Scientist: The target is a DUF2478 domain-containing protein from Entomomonas, possibly a single domain of it: MKNSNVDIATIMHRGDGEYDWLIREFVNELTTAGWNVQGLLTKRSRNPMIIYNLNDNQEFIISQQLGKQSLSCSLDLGELAAAAFVLRKALAEKADLVIVNRFGTAEAEGKGFIAEMLALMNEGIPILTLTNIKYLTQWNEFTGGLAVELKPNKQALHDWFKRIKNIL

The starting nanobody, numbered sequentially along its chain, is: QVQLQESGGGLVQPGGSLRLSCTASESILSLLSLGWYRQISGKERELVARINIQEDRTDYSDSVKGRFTITRDNTKNTVYLQMNSLKRGDTAVYYCNAVFYEGSYLVRIWGQGTQVTVSS

Predicted complex (target, then binder):
Amino acid sequence: MKNSNVDIATIMHRGDGEYDWLIREFVNELTTAGWNVQGLLTKRSRNPMIIYNLNDNQEFIISQQLGKQSLSCSLDLGELAAAAFVLRKALAEKADLVIVNRFGTAEAEGKGFIAEMLALMNEGIPILTLTNIKYLTQWNEFTGGLAVELKPNKQALHDWFKRIKNIL
Amino acid sequence: QVQLQESGGGLVQPGGSLRLSCTASESILSLLSLGWYRQISGKERELVARINIQEDRTDYSDSVKGRFTITRDNTKNTVYLQMNSLKRGDTAVYYCNAVFYEGSYLVRIWGQGTQVTVSS
């Protein structure tokens, strides 16, 4: 029987990079157990922002530093589109879990990977992401209050995964 | 405590076949995965074949795809590895491996290993 609820979870963070290692380890553990985990992780949060495909390590340079005025950096739309394709392929493959590197500034504004996240949610594919706590309001609006907030440790991640996969 | 017992290794000529067995001391239906790794002398253990029990999906390393087949018998709590068209490079100690949850933790266990030697 399909779970009719959306399975979407986040770890809240206060600064860039503090939990990316935890998600990488979690993904490695699930992959070793034979789960199909697809998606994106952050390699570098800025100067420039680099994200990567967690399965083949292909990198995407999402924002470029333009000197000291890089606070208004332009997103590289070509790189962003290529990264979004990783998520669309995960949807087509019906991945067991999809990692979206961030719910960040772009997503809080309704851009970035929002469309891909909505498509995954509509198909019932579980999503795990990292959300800067300054976007808590936007996150709650986006998820309709249906998301799970996870403590930043492996036990919480695995307990959540067991629940969504009905593993006893 | 889950324990794994391998059997079926031995000496075989190139092009030959062997079937390995791995029996779990408890039901394999409670596992996440069950399968086989091998350790070629001087190298680290590498995946050979694996069954994701929850999804009933099999994975094979590229080096054995098309030659090896993993199957299971749930009533005997046993997984089998049929190894055909064996090559000298398949010589290794083959280890049964299981992954399962104990509480919130993934636990990974190994059998004692069985030697497969491909030599003329």
């Amino acid at each position: 029987m399909k779970n009719s609820n959306v399975d979407i979870a986040t770890i809240m963070h206060r600064g860039d990079g503090e939990y990316d290692w935890l998600i990488r380890e979690f993904v490695n553990e699930l992959t070793t157990a034979g789960w199909n985990v697809q998606g994106l992780l952050t390699k570098r949060s800025r100067n420039p922002m680099i994200i990567y495909n967690l399965n083949d390590n292909q990198e995407f340079i999402i924002s470029q530093q333009l000197g000291k005025q890089s606070l208004s950096c332009s997103l590289d739309l070509g790189e962003l589109a290529a990264a979004a394709f990783v998520l669309r392929k995960a949807l087509a493959e019906k991945a067991d879990l999809v990692i979206v590197n961030r719910f960040g500034t772009a997503e809080a504004e309704g851009k970035g990977f929002i469309a891909e996240m909505l498509a995954l949610m509509n198909e019932g594919i579980p999503i795990l992401t990292l959300t800067n706590i300054k976007y808590l309001t936007q996150w709650n609006e986006f998820t309709g209050g249906l998301a799970v907030e996870l403590k930043p440790n492996k036990q919480a991640l695995h307990d959540w995964f067991k629940r969504i996969k009905n593993i006893l | 405590q889950v324990q794994l017992q391998e059997s079926g290794g031995g000496l075989v000529q190139p092009g030959g076949s062997l079937r390995l067995s791995c029996t779990a001391s408890e039901s394999i239906l409670s596992l996440l995965s069950l399968g086989w790794y091998r350790q070629i002398s001087g190298k680290e253990r590498e995946l050979v074949a694996r069954i994701n029990i929850q999804e009933d999906r099999t994975d094979y390393s590229d080096s054995v795809k098309g030659r090896f087949t993993i199957t299971r018998d749930n009533t005997k709590n046993t997984v089998y590895l049929q190894m055909n068209s064996l090559k000298r490079g398949d010589t290794a100690v083959y280890y049964c491996n299981a992954v399962f949850y104990e509480g919130s933790y993934l636990v990974r266990i190994w059998g004692q290993g069985t030697q497969v030697t491909v030599s003329s």

Colleague: Every structure and binding effect here is predicted by computation, not measured.

Scientist: Take R to V at position 57 with Y to R at 101. In CDR2, R57 hydrogen-bonds to the target's G34 backbone and forms a salt bridge with D96. In CDR3, Y101 hydrogen-bonds to target H158 and rests against H158, K162 and I167. Stronger binder, weaker binder or no change?

Colleague: Weaker, by prediction, so the baseline stays. The pose changes and neither new residue keeps steady contact. Either mutation could be responsible.

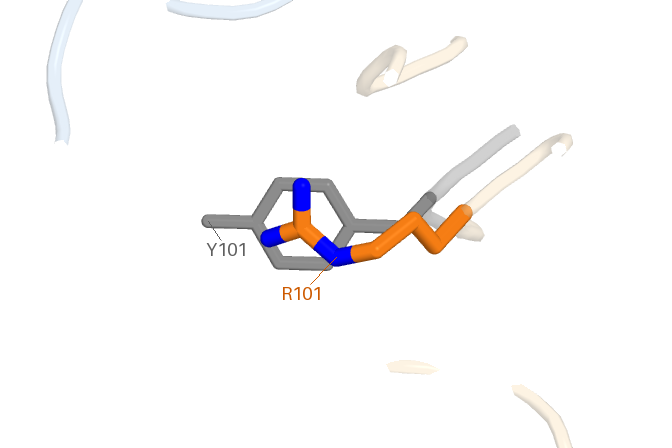
Y to R at 101, the old binder overlaid on the new pose, with the old side chain gray, the new orange, and no target residue (blue in close-ups) near enough to draw. Dashes in these pictures mark polar contacts in a single prediction; the text goes by what most predictions agree on, which may be fewer bonds.

Scientist: E to T at 55, where the glutamate touches target W35 and lies near D96. True or false: this variant binds less tightly than the baseline?

Colleague: False; it is predicted to bind more tightly and becomes the baseline. T55 still touches W35. Removing a negative charge beside D96 probably relieves repulsion, although the binder's R57 loses its salt bridge.

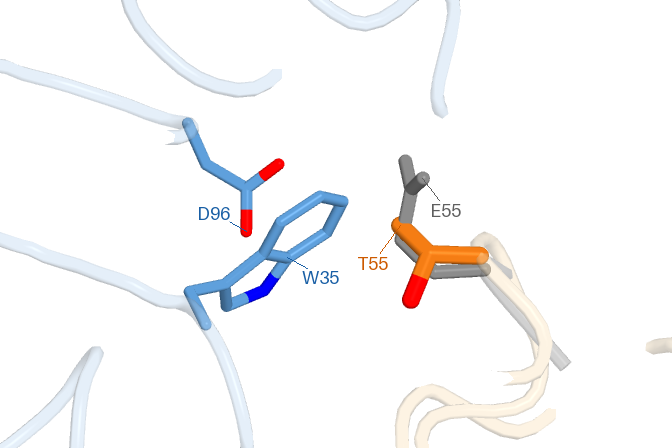
E to T at 55, with target W35 and D96.

Scientist: S to V at 33, in CDR1, where the serine sits against target A33. Tighter or looser?

Colleague: Looser in the prediction, so we keep serine. Valine still meets A33, but binder R50 and N52 stop packing against target G34. Its branched side chain may crowd this close fit.

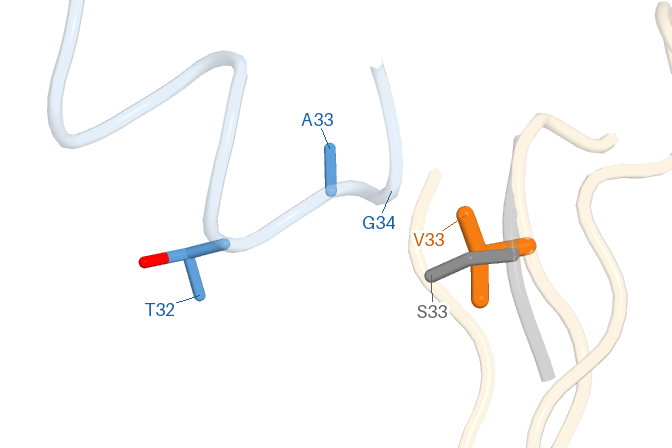
S to V at 33, with target T32, A33 and G34.

Scientist: Q to R at 54 with L to I at 106. Q54 touches target W35, and L106 touches E29 and H158. Help, hindrance or neither?

Colleague: A predicted help, and both carry forward. R54 keeps W35, reaches I167 and hydrogen-bonds to the target's N166 backbone, while I106 retains only H158. Binder R50 gains target T32, and binder L32 loses I167. Arginine's reach may matter, but the mutations' effects aren't separated.

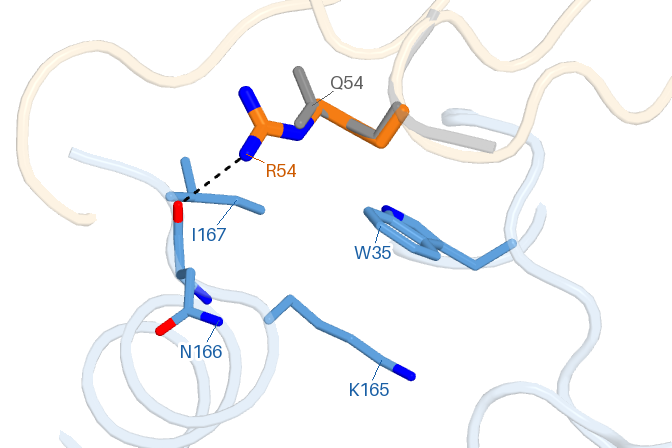
Q to R at 54, with target W35, K165, N166 and I167.

Scientist: Y to D at 101, replacing the ring against target H158, K162 and I167. Which bin: stronger, weaker or unchanged?

Colleague: Predicted to be much weaker, and dropped. No reliable pose emerges. A short, charged side chain presumably cannot cover the surface the ring does.

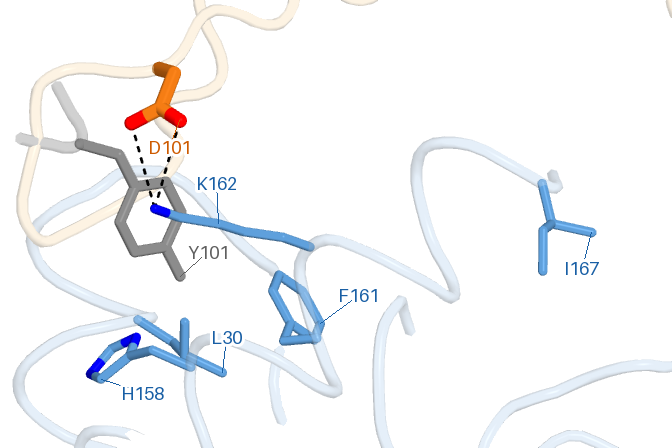
Y to D at 101, with target L30, H158, F161, K162 and I167.

Scientist: R to Q at 108, a CDR3 residue touching target T32. Is it true that binding loosens?

Colleague: No, the computed binding tightens, making this the baseline. Q108 still touches T32, and binder V99 now does too. That small shift doesn't clearly explain the gain.

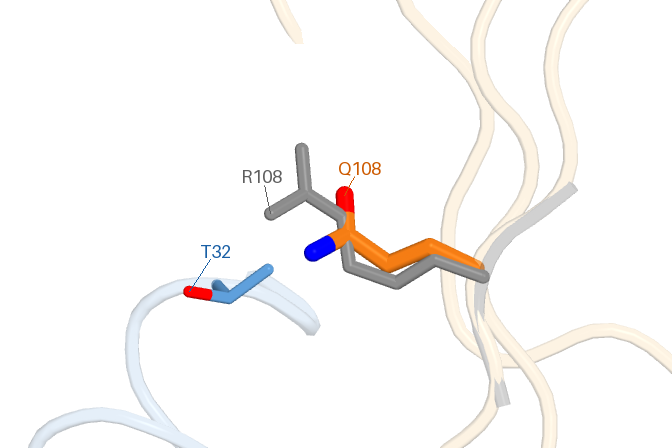
R to Q at 108, with target T32.

Scientist: L to M at 34, V to A at 99 and Y to S at 105. V99 touches target T32 and A33; the others have no steady contact in the baseline. Does binding tighten or loosen?

Colleague: It is expected to tighten, and all three stay. A99 touches only A33, while M34 and S105 make no lasting contact. Binder S33 trades packing for a hydrogen bond to the target's A33 backbone, N52 loses its bond there, I106 gains A33, and Q108 leaves T32. The loops may settle better, but no single mutation can take credit.

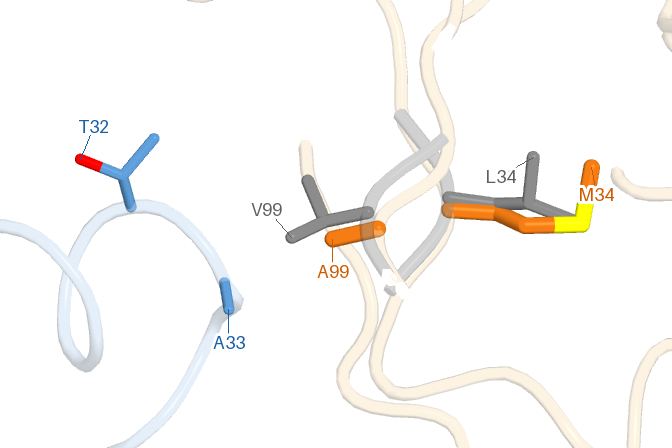
V to A at 99 and L to M at 34, with target T32 and A33.

Scientist: S to D at 33 with S to Y at 104. S33 bonds to the target's A33 backbone; S104 touches Q155 and hydrogen-bonds to D159. Your verdict?

Colleague: A large predicted hindrance, so neither is kept. There is no trustworthy pose. Added charge at one small polar site or bulk at the other could be the cause.

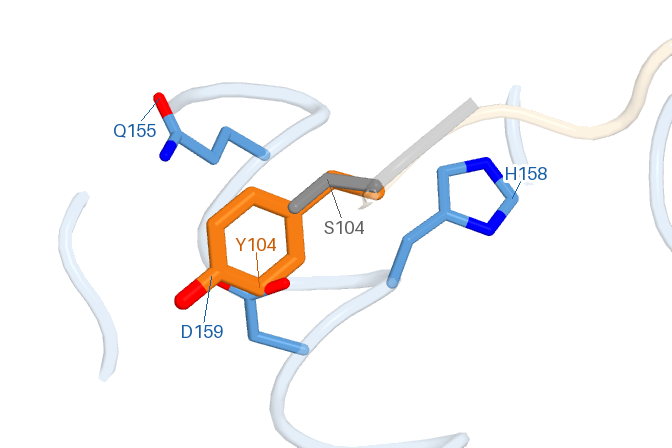
S to Y at 104, the variant overlaid on the earlier pose, with target Q155, H158 and D159.

Scientist: R to L at 54, Y to E at 101 and S to I at 104. On the target, R54 touches W35 and I167, Y101 meets H158, K162 and I167, and S104 meets Q155 and D159. Stronger, weaker or the same?

Colleague: Far weaker in the model; the baseline stands. L54 keeps arginine's contacts, E101 forms a salt bridge with K162, and I104 only grazes Q155. Contacts around target T32 and A33 also rearrange. The salt bridge apparently cannot offset the combined losses.

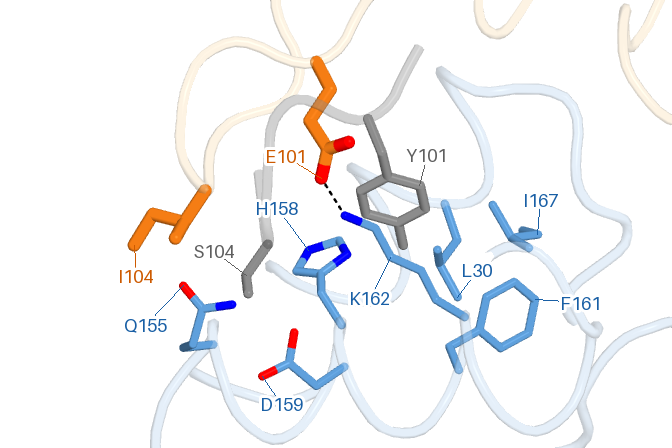
Y to E at 101 and S to I at 104, with target L30, Q155, H158, D159, F161, K162 and I167.

Scientist: Y to S at 101 exchanges the ring against target H158, K162 and I167 for a small side chain with a hydroxyl. True or false: it binds less tightly?

Colleague: True, far less tightly by prediction, and it is discarded. The pose changes, leaving S101 just brushing target L118 and N122. A hydroxyl without the ring's reach seems insufficient.

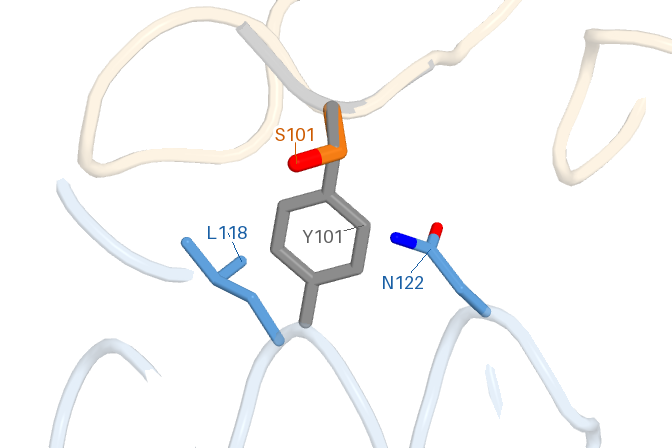
Y to S at 101, the old binder overlaid on the new pose, with target L118 and N122.

Scientist: R back to Q at 54 and I back to L at 106. R54 touches target W35 and I167; I106 touches A33 and H158. Tighter or looser?

Colleague: Looser, as modelled, so R54 and I106 remain. Q54 loses I167, and binder L32 shifts from target A33 to I167. L106 keeps isoleucine's partners, which hints that position 54 matters more, without isolating it.

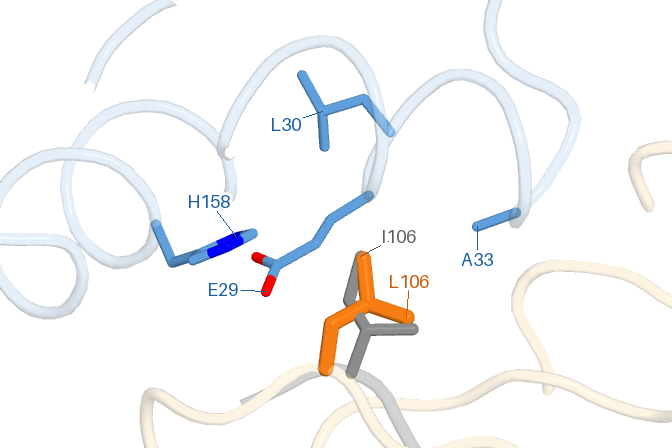
I to L at 106, with target E29, L30, A33 and H158.

Scientist: I to V at 106, against target A33 and H158. Does that help, hinder or do neither?

Colleague: It hinders predicted binding, so isoleucine stays. Valine only skims target E29, A33 and H158. One carbon shorter, it probably leaves the space underfilled.

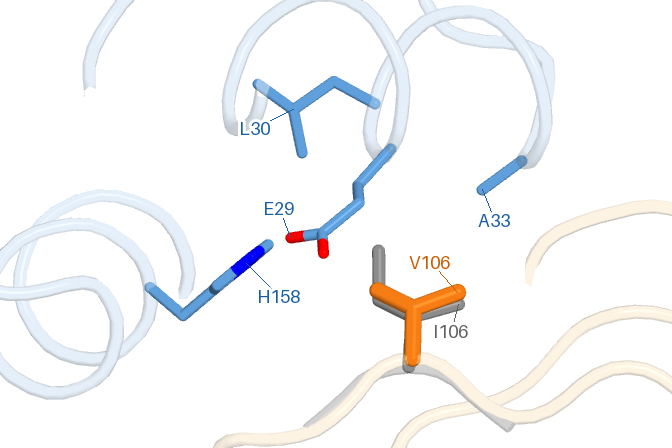
I to V at 106, with target E29, L30, A33 and H158.

Scientist: Y to F at 101 keeps the ring against target H158, K162 and I167 and removes the hydroxyl bonded to H158. Which bin?

Colleague: A much weaker binder, the prediction says, so we keep tyrosine. F101 packs against the same residues without the hydrogen bond. Binder S104 gains a backbone bond to H158, but I106 slips from H158 to E29, L32 loses target A33, and R50 stops packing on T32. The hydroxyl likely helps position the whole interface.

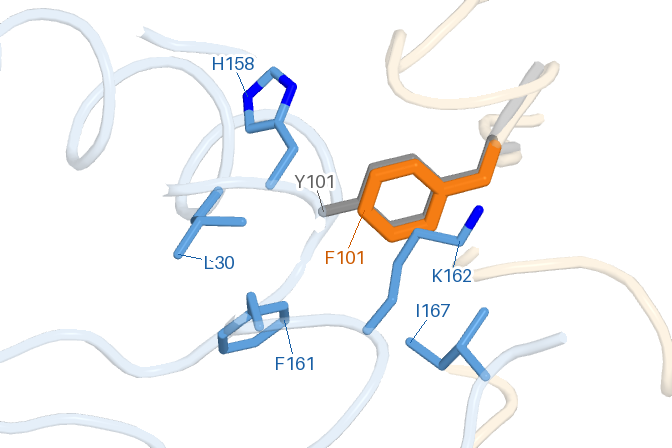
Y to F at 101, with target L30, H158, F161, K162 and I167.

Scientist: Y to L at 101 puts an aliphatic side chain where the ring meets target H158, K162 and I167. True or false: binding weakens?

Colleague: True, and greatly in the prediction; the baseline holds. The binder adopts another pose, with L101 against target L118, M121 and N122. Hydrophobicity alone seems unable to hold the original site.

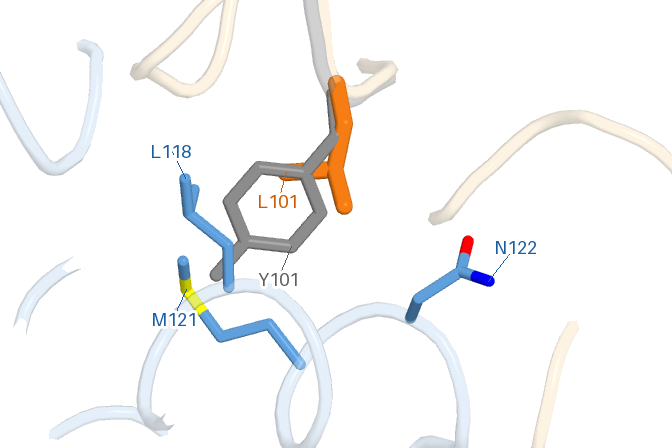
Y to L at 101, the old binder overlaid on the new pose, with target L118, M121 and N122.

Scientist: R to F at 50. This CDR2 arginine hydrogen-bonds to the backbone of target T31 and T32 and touches T32 and G34. Tighter or looser?

Colleague: Predicted looser, so arginine remains. F50 keeps only G34, and binder L32 loses target A33. The backbone at this helix end probably favors hydrogen-bond donors, which phenylalanine's side chain lacks.

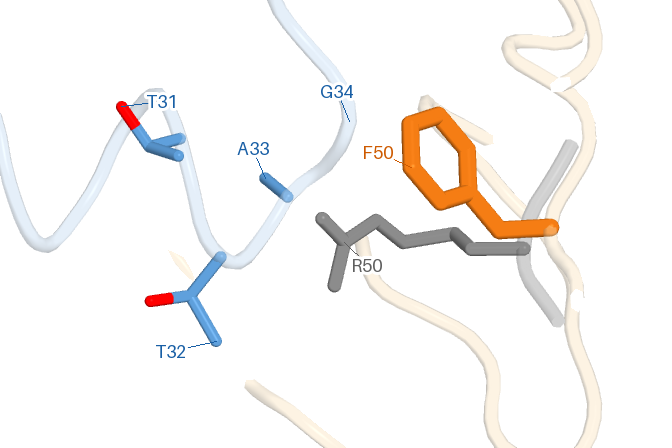
R to F at 50, with target T31, T32, A33 and G34.

Scientist: N to T at 52, where asparagine both touches target G34 and bonds to its backbone. What's your verdict?

Colleague: A hindrance to computed binding, and not kept. T52 preserves the hydrogen bond but loses the packing, and binder R50 stops packing against target T32. Asparagine's longer, flat-ended side chain may fit better.

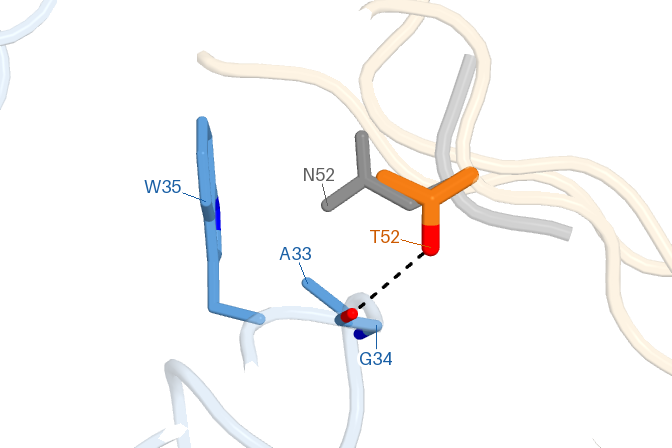
N to T at 52, with target A33, G34 and W35.

Scientist: S to Y at 33, N to R at 52 and G to F at 103. S33 and N52 bond to the backbone of target A33 and G34 respectively, and G103's backbone bonds to K162. Stronger, weaker or unchanged?

Colleague: Much weaker, as predicted, with no dependable pose, so none is kept. Each adds bulk at a close contact. Crowding is plausible, though we can't say where.

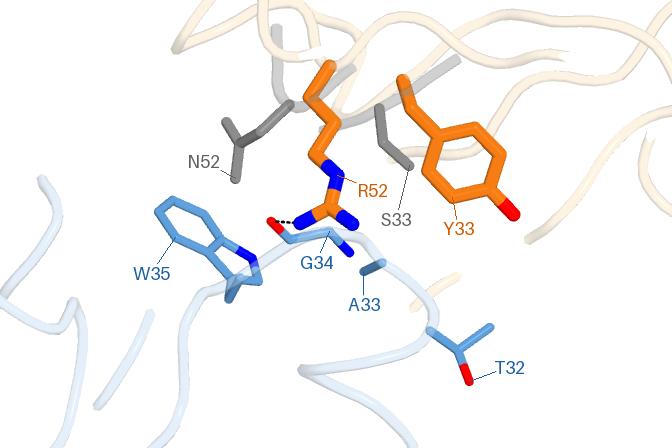
N to R at 52 and S to Y at 33, with target T32, A33, G34 and W35.

Scientist: Which design comes out best overall?

Colleague: The one carrying M34, R54, T55, A99, S105, I106 and Q108. It has a confident modelled interface and is predicted to bind far better than the start: QVQLQESGGGLVQPGGSLRLSCTASESILSLLSMGWYRQISGKERELVARINIRTDRTDYSDSVKGRFTITRDNTKNTVYLQMNSLKRGDTAVYYCNAAFYEGSSIVQIWGQGTQVTVSS

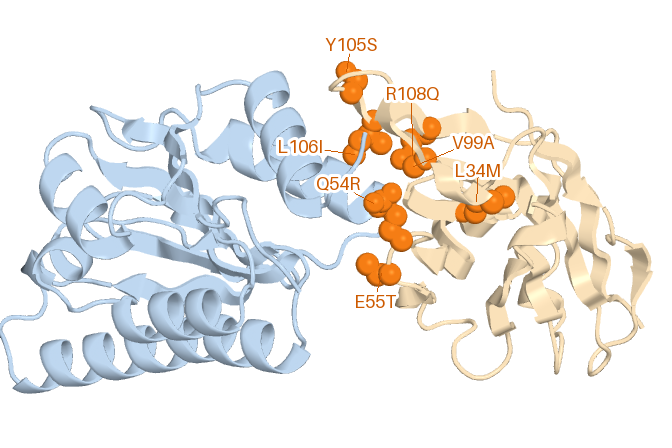
The final complex, target pale blue and binder pale orange, with side chains that differ from the start as orange spheres.

Scientist: So what does this target want from a binder?

Colleague: Above all, the predictions favor tyrosine at binder position 101, its ring against target H158, K162 and I167 and its hydroxyl bonded to H158. Even phenylalanine falls far short. They also favor hydrogen bonds to the target's backbone from T31 to G34, supplied by the binder's long R50 and compact S33 and N52.

Around these, they favor a neutral residue at binder position 55 near target D96, and a hydrophobic one at 106 large enough to reach A33 and H158. R54 against target W35 and I167 and the small A99, G103 and S104 belong to the best design, though none is changed alone. Avoid replacing Y101, removing R50's donors, shortening I106 or crowding position 33.